# Side-chain substitutions in a minibinder for dTDP-4-dehydrorhamnose 3,5-epimerase

The target is a bacterial dTDP-4-dehydrorhamnose 3,5-epimerase.

Target sequence: MPSFPQEKPGIIVEGLQVQSLNIPDIKIFRADPKQDIRGVVLPTFNSLFFERLGIYFQVIHENHCVSPRKGTVRGFHYQLPPHGQAKLIRVCQGKILDVNIDLRKSSPTFGQHVTVELAPDSWNQVFVPVGFAHCYCTLLDHTEVIFKLGAPFAPSSARGLAWNDPDLHIAWPITESEAIILDRDLQRPRFSSLTEWFP

Starting binder sequence: MIMSIDEVVEFGLKLMALSEEEKEKNGIKEVSLYLQYNGSIVAVVYYIDENGKKRKFFATSDEEESKLVDEEDLKRFKKIVE

Here is the predicted structure of the unmutated complex.
């Protein structure tokens, strides 16, 4: 967040912040924590705010993912229509590099990706709409990630994409030999091999 | 001028959706929307003015805070997203 000086007496901003990333439909949310002698309280999710932003996000399912070792890679994962999953992703301990690739065929940003670091000391979360493949890599040991998901798991619609596809030019901080990754995710197709898209 | 919650949100979202080219042309570095603890919405625009100076602009749905809004900036940024 850049620091910009205030030229006039201004409005004090607080609460739950939202910004767009380089793919505008992906939003980054950040909280200004309220601190007192007991610790901090921060807003993390407000469905009325999402509604005002025009984001239809009904949380159907929530996972708490625990990765003991840094270098744990999960993804890329997505579910095809009509079972697309919007996601709100927060790190409550540790740190991740979170990457999302636009799979919407008619999108002006089709095939592009967004990378963001998520950590509790940044107070940030990323919202990923339906139409993206999602992957993350843990950057610290004992990383804990909370996923709010807009649709249930649908095995017949579940797909994957190779996390380290060289044509995507994703700057992962680890090599394949260093990654702790399920064999299933090592067997995913490259982007150029995909034939099923979001519209 | 007093903006409704929906007007501030629409204004902020339109600025966020500007292409990188449009943002660069207008000196826009960052656009945020805040859900304030009191329930009002504030849009914040961080921009570089024509003299290269870092500036911050606010639009708000709060009646009292609307008195602090720079009306010249409001007119300018509204025109950009018309």
């Amino acid at each position: 967040m850049p620091s910009f000086p205030q030229e006039k007496p201004g409005i004090i901003v607080e609460g739950l912040q939202v910004q767009s990333l380089n793919i505008p439909d992906i939003k980054i949310f950040r909280a200004d924590p309220k601190q007192d002698i007991r610790g901090v309280v921060l807003p993390t999710f407000n469905s009325l705010f999402f509604e005002r932003l025009g984001i239809y996000f009904q949380v159907i399912h929530e996972n708490h993912c625990v990765s003991p070792r840094k270098g744990t890679v999960r993804g890329f994962h997505y579910q095809l229509p009509p079972h697309g999953q919007a996601k709100l992703i927060r790190v409550c301990q540790g740190k991740i590099l979170d990457v999302n690739i636009d799979l919407r065929k008619s999108s002006p940003t089709f095939g592009q990706h967004v990378t963001v670091e998520l950590a509790p000391d940044s107070w940030n979360q990323v919202f990923v709409p339906v139409g993206f493949a999602h992957c993350y890599c843990t950057l610290l040991d004992h990383t804990e990630v909370i996923f709010k998901l807009g649709a249930p798991f649908a095995p017949s619609s579940a797909r994957g994409l190779a996390w380290n596809d060289p044509d995507l030019h994703i700057a992962w901080p680890i090599t394949e030999s260093e990654a702790i990754i399920l064999d299933r995710d090592l067997q995913r197709p490259r982007f150029s091999s995909l034939t099923e898209w979001f519209p | 001028m007093i903006m409704s919650i929906d007007e501030v949100v629409e204004f902020g979202l339109k600025l966020m959706a500007l292409s990188e080219e449009e943002k660069e042309k207008n000196g826009i570095k960052e656009v945020s929307l805040y859900l304030q603890y009191n329930g009002s919405i504030v849009a914040v625009v961080y921009y570089i003015d024509e003299n290269g100076k870092k500036r911050k602009f606010f639009a708000t749905s709060d009646e009292e805070e609307s008195k602090l809004v720079d009306e010249e900036d409001l007119k300018r940024f509204k025109k950009i997203v018309e």

All structures and changes in binding described here come from computation, not from experiment.

## 1. Variant A17D

A17, in the binder's first helix, has no consistent contact with the target. Replacing it with aspartate is predicted to improve binding. D17 hydrogen-bonds to target S20 and forms a salt bridge with target K27, while binder M16 loses contact with target V18. The carboxylate probably helps by reaching polar partners that alanine cannot use. A17D enters the parent sequence.

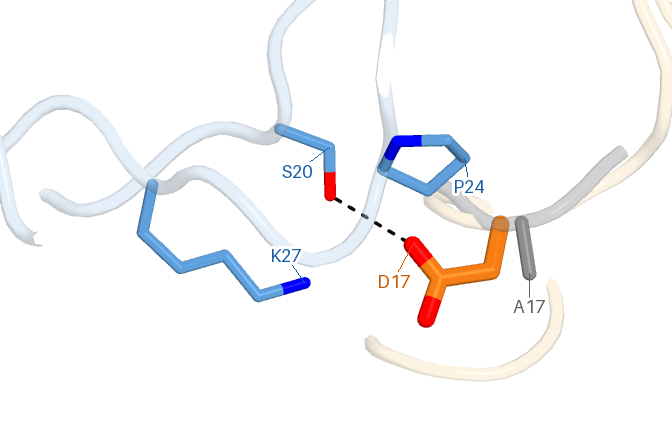
A17D beside target S20, P24 and K27, with the old side chain gray, the new one orange and target residues blue. Throughout, dashed lines are the polar contacts of just the one model drawn; the text follows the consensus of the predictions, so the two can differ.

## 2. Variant S32E

S32, on the binder's first strand, hydrogen-bonds to target Q17 and Q19. With glutamate here, the modelled interaction gets weaker. E32 keeps the bond to Q17 but not to Q19, and binder E30 also packs less against Q19. Despite new contacts elsewhere, a longer, charged side chain seems to fit poorly beside these glutamines. Serine stays.

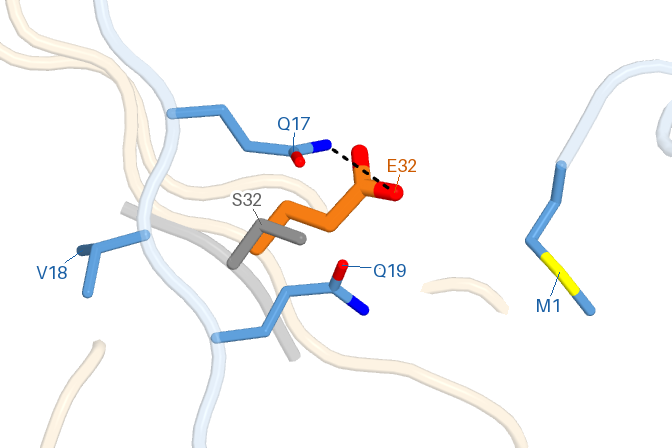
S32E with target M1, Q17, V18 and Q19.

## 3. Variant T60V

T60, on the binder's third strand, touches target I11 in the starting design but has no steady contact in the parent sequence. Valine brings a large predicted loss, and the binder can no longer be placed reliably on the target. The substitution swaps a hydroxyl for a methyl group, so the hydroxyl may support the local structure, but the contacts do not explain the result. T60 is retained.

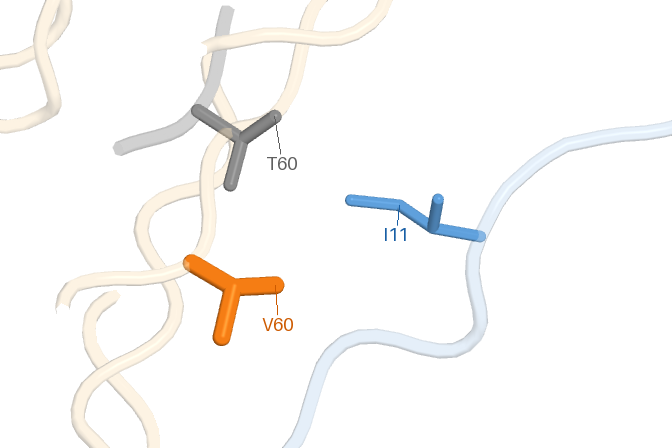
T60V laid onto the earlier design's pose, near target I11.

## 4. Variant L68F

L68, in the binder's third helix, rests against target I11. Phenylalanine leaves predicted binding about the same. The ring touches target G10 as well as I11, and binder K56 and E65 gain hydrogen bonds to the target backbone. Either hydrophobic side chain appears adequate against this loop, and the parent sequence keeps leucine.

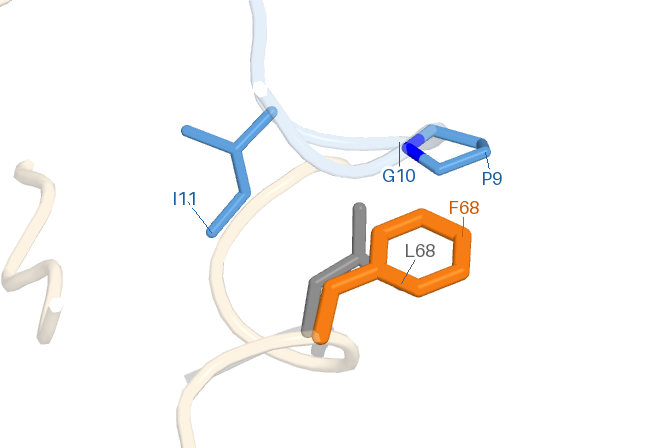
L68F with target P9, G10 and I11.

## 5. Variant D70R

The binder loop residue D70 forms a salt bridge with target K8. Reversing its charge with arginine has little predicted effect. R70 finds no lasting partner, which suggests that the original bridge contributes little, as is common for ion pairs exposed to water. The substitution is not carried forward.

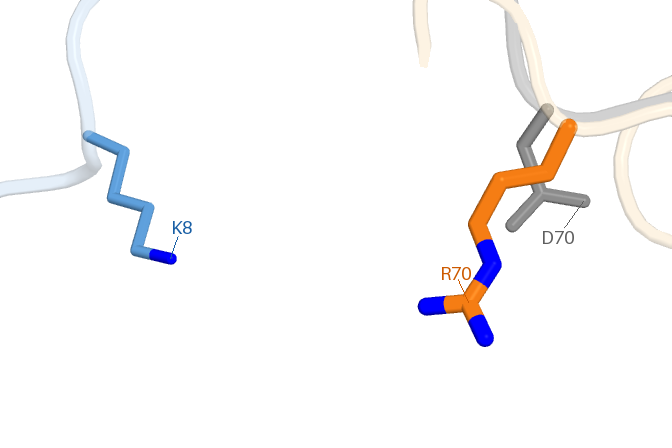
D70R near target K8.

## 6. Variant Y34W

Y34, on the binder's first strand, lies against target V13, E14 and Q17 and hydrogen-bonds to Q17. Tryptophan gives a predicted gain. W34 still touches those residues and extends to target G15 and D32. Its broader ring probably buries enough surface to outweigh the loss of hydrogen bonds, both from tyrosine and from binder S32, which now simply packs against target Q17 and Q19. Y34W joins A17D in the parent sequence.

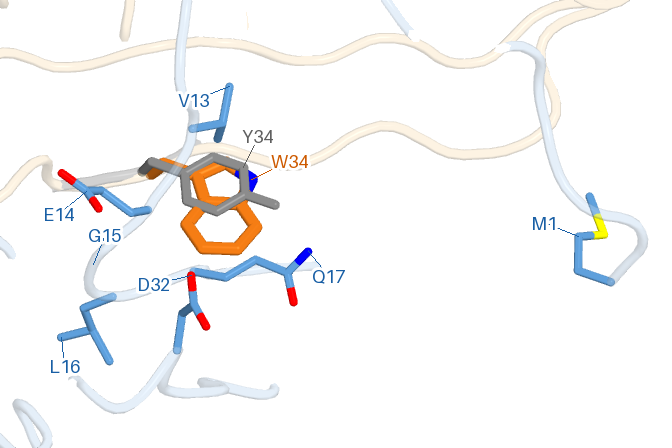
Y34W among target M1, V13, E14, G15, L16, Q17 and D32.

## 7. Variant Y46E

Y46, on the binder's second strand, contacts F4 near the target's N-terminus. The modelled interaction is essentially unchanged by glutamate. E46 has no regular target contact, so the aromatic pairing with F4 appears dispensable. The parent sequence retains tyrosine.

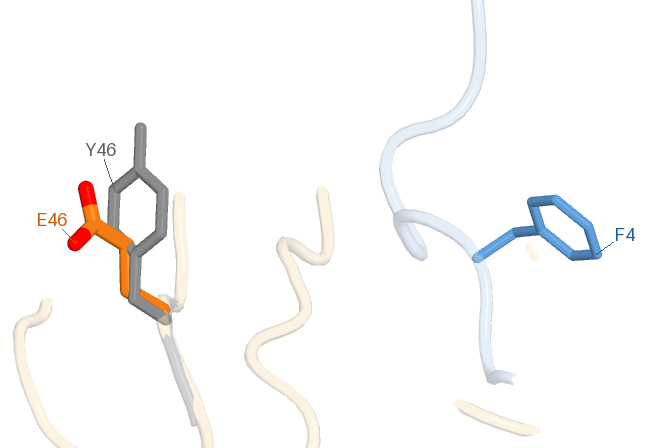
Y46E near target F4.

## 8. Variant E20P

E20, in the binder's second helix, makes no persistent contact with the target. Proline is predicted to bind about equally well, and it too stays clear of the interface. Proline often disrupts helices, but this position lies near the start of one, where its ring is more easily accommodated. E20 remains.

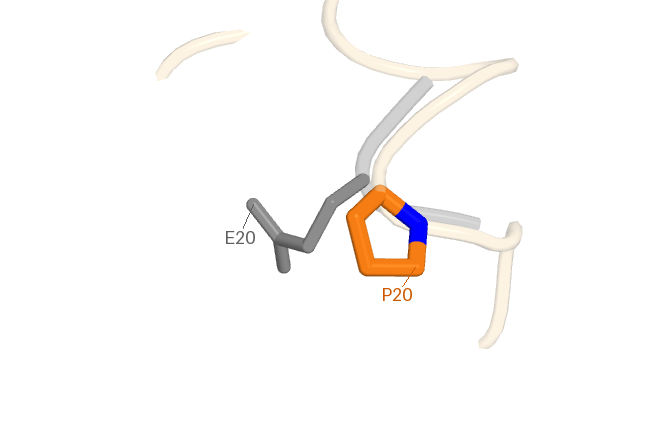
E20P, with no target residue close enough to be drawn.

## 9. Variant I41K

I41, on the binder's second strand, sits against F49 of a target helix. Lysine is predicted to impair binding severely. K41 still touches F49, but binder F58 loses target V13 and binder L68 loses target I11. Putting a charge at this hydrophobic contact is probably costly and may unsettle packing farther along the interface. Isoleucine is kept.

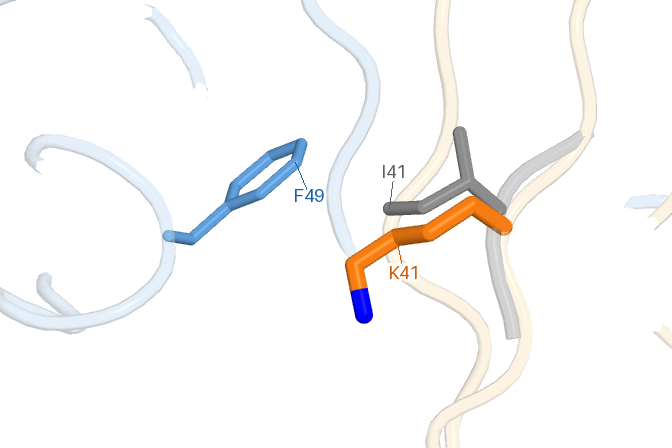
I41K against target F49.

## 10. Variant W34V

Binder W34 covers target V13, E14, G15, Q17 and D32. Reducing it to valine produces a predicted loss. V34 no longer reaches E14 or D32, and binder Q36 loses its hydrogen bonds to the backbone of target I12 and E14. Valine is hydrophobic and well suited to strands, but seems too small for this surface. Tryptophan stays.

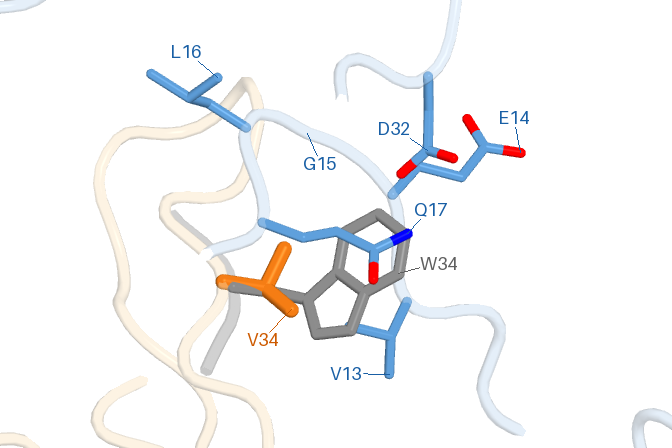
W34V with target V13, E14, G15, L16, Q17 and D32.

## 11. Variant K54I

K54, on the binder's third strand, touches target F4 and P5. With isoleucine, the modelled interaction gets much weaker. I54 touches the same residues, but the binder shifts on the target. Binder M16 and E30 lose target Q19, while binder residues 33 to 35 gain contacts with target L16 and V18. The branched side chain may favor a poorer placement, although the local contacts do not show why. The variant is discarded.

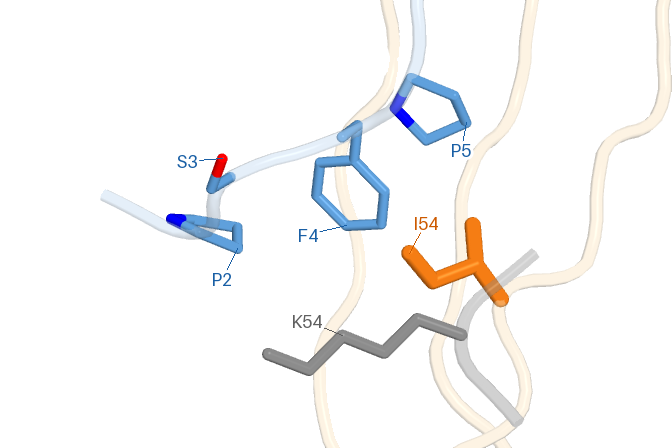
K54I with target P2, S3, F4 and P5.

## 12. Variant W34N

Asparagine replaces binder W34, whose ring spans target V13, E14, G15, Q17 and D32. This substitution is predicted to impair binding. N34 hydrogen-bonds to Q17, as tyrosine did, but touches only that residue and V13. Since tyrosine, valine and asparagine all fall short of tryptophan, broad coverage probably matters more here than the hydrogen bond. W34 remains in the parent sequence.

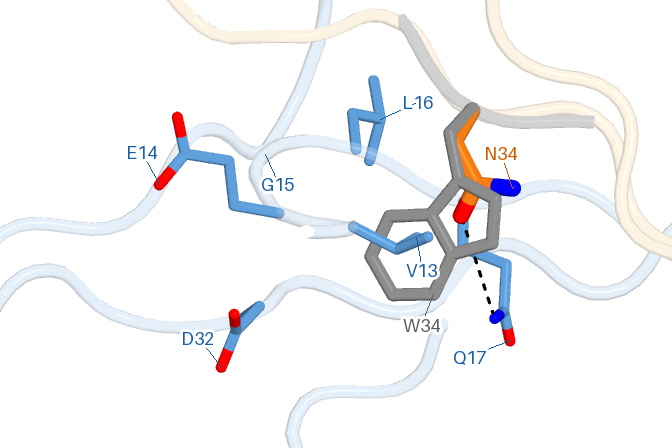
W34N with target V13, E14, G15, L16, Q17 and D32.

## 13. Variant K54S

Serine shortens binder K54, which lies against target F4 and P5. Predicted binding hardly changes. S54 gives up both contacts, so the loss with isoleucine more likely reflects what isoleucine introduces than any need for lysine. As with Y46E, contact with the target's N-terminal segment appears optional. The parent sequence keeps K54.

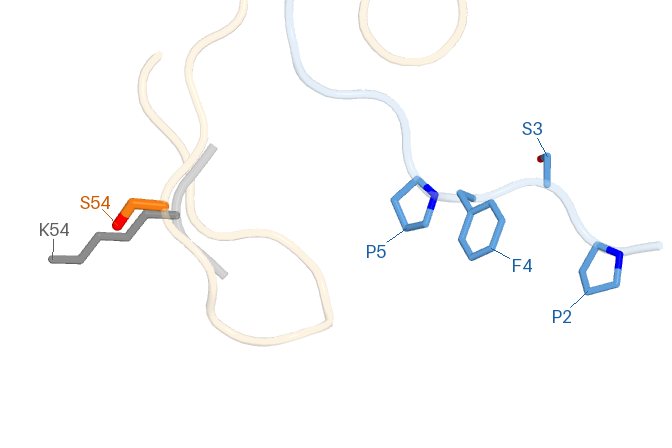
K54S with target P2, S3, F4 and P5.

## 14. Variant M16Y

M16, in the binder's first helix, lies along target Q19 and S20. Tyrosine causes a large predicted loss. Y16 preserves these contacts and adds a hydrogen bond to the S20 backbone, but binder E30 and S32 both lose their hold on Q19. The rigid ring may crowd a site that flexible methionine shares with its neighbors. M16 is retained.

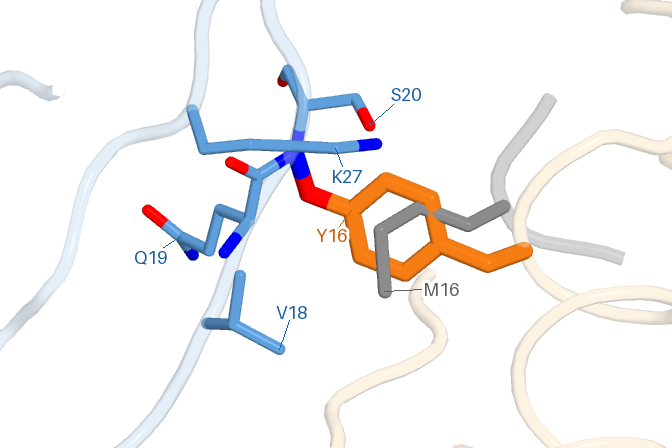
M16Y with target V18, Q19, S20 and K27.

## 15. Variant L13V

L13, in the binder's first helix, meets L53 of a target helix. The modelled interaction weakens with valine. The shorter side chain only grazes L53, and binder V44 and F58 lose contact with target V13. Leucine's reach probably completes the hydrophobic packing between the helices, and valine's lower helix propensity may add to the cost. Leucine stays.

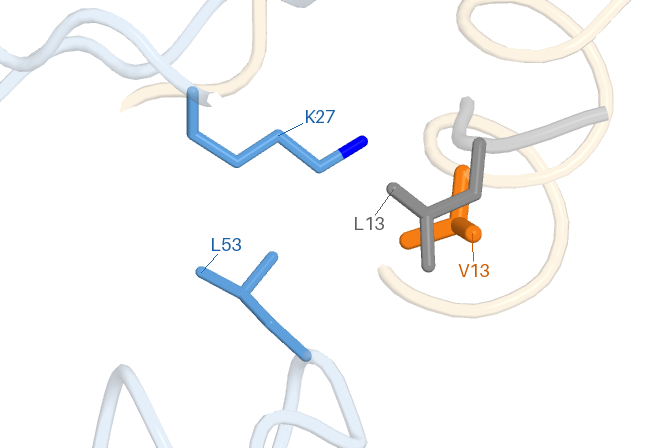
L13V near target K27 and L53.

## 16. Variant F58K

F58, on the binder's third strand, rests on target I11 and V13. Lysine is predicted to improve binding. K58 keeps both contacts and adds a hydrogen bond to the I11 backbone. Binder E65 also bonds to the backbone of target I12, and binder Q36 and V42 gain packing with target E14 and I11, respectively. Lysine probably suits this loop because its hydrocarbon stem covers nonpolar side chains while its amino group reaches a backbone carbonyl. F58K is adopted.

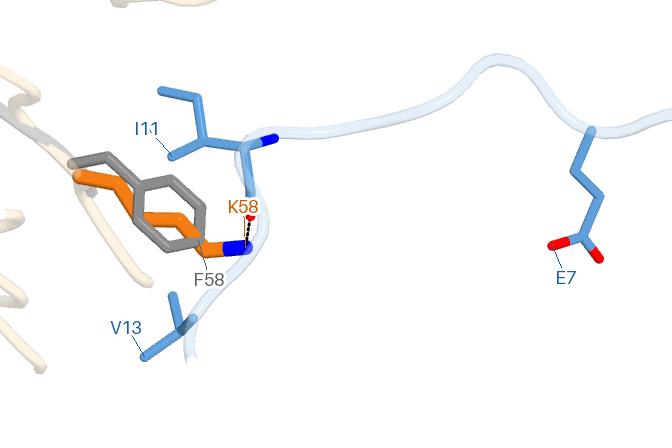
F58K with target E7, I11 and V13.

## What the predictions favor

The best design is A17D+Y34W+F58K. It is predicted to bind far better than the starting design, and its interface is modelled with confidence.

Final binder sequence: MIMSIDEVVEFGLKLMDLSEEEKEKNGIKEVSLWLQYNGSIVAVVYYIDENGKKRKFKATSDEEESKLVDEEDLKRFKKIVE

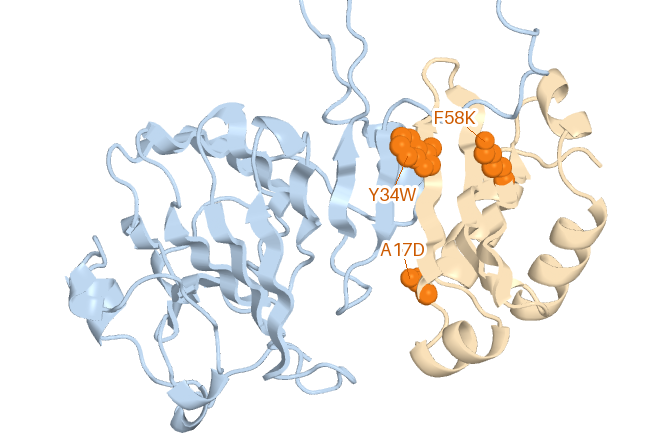
The final complex, with the target pale blue, the binder pale orange and side chains that differ from the start as orange spheres.

At the center of the modelled interface, binder L33 and L35 pair through backbone hydrogen bonds with target V18 and L16. Beside them, the predictions favor a broad aromatic residue at binder position 34, covering target V13 to G15 and Q17. Tryptophan is the best of those tried.

The target's helical face favors hydrophobic partners: isoleucine at binder position 41 against F49, and leucine at position 13 against L53. Binder I5, V9 and L35 and the salt bridge from binder D6 to target R52 complete this region, although none was varied.

Around target Q19, the predictions favor flexible methionine at binder position 16 and small serine at 32, apparently leaving room for the hydrogen bond from binder E30. Aspartate at binder position 17 complements target S20 and K27. At the target's I11–V13 loop, lysine at binder position 58 offers both packing and a backbone hydrogen bond, threonine is preferred to valine at 60, and either leucine or phenylalanine serves at 68.

The binder changes to avoid, on these predictions, are lysine at 41, tyrosine at 16, glutamate at 32, valine at 13 or 60, small side chains at 34 and isoleucine at 54. Individual contacts with target F4, P5 and K8 can be given up at little predicted cost, and a new hydrogen bond is favored only where the surrounding packing survives.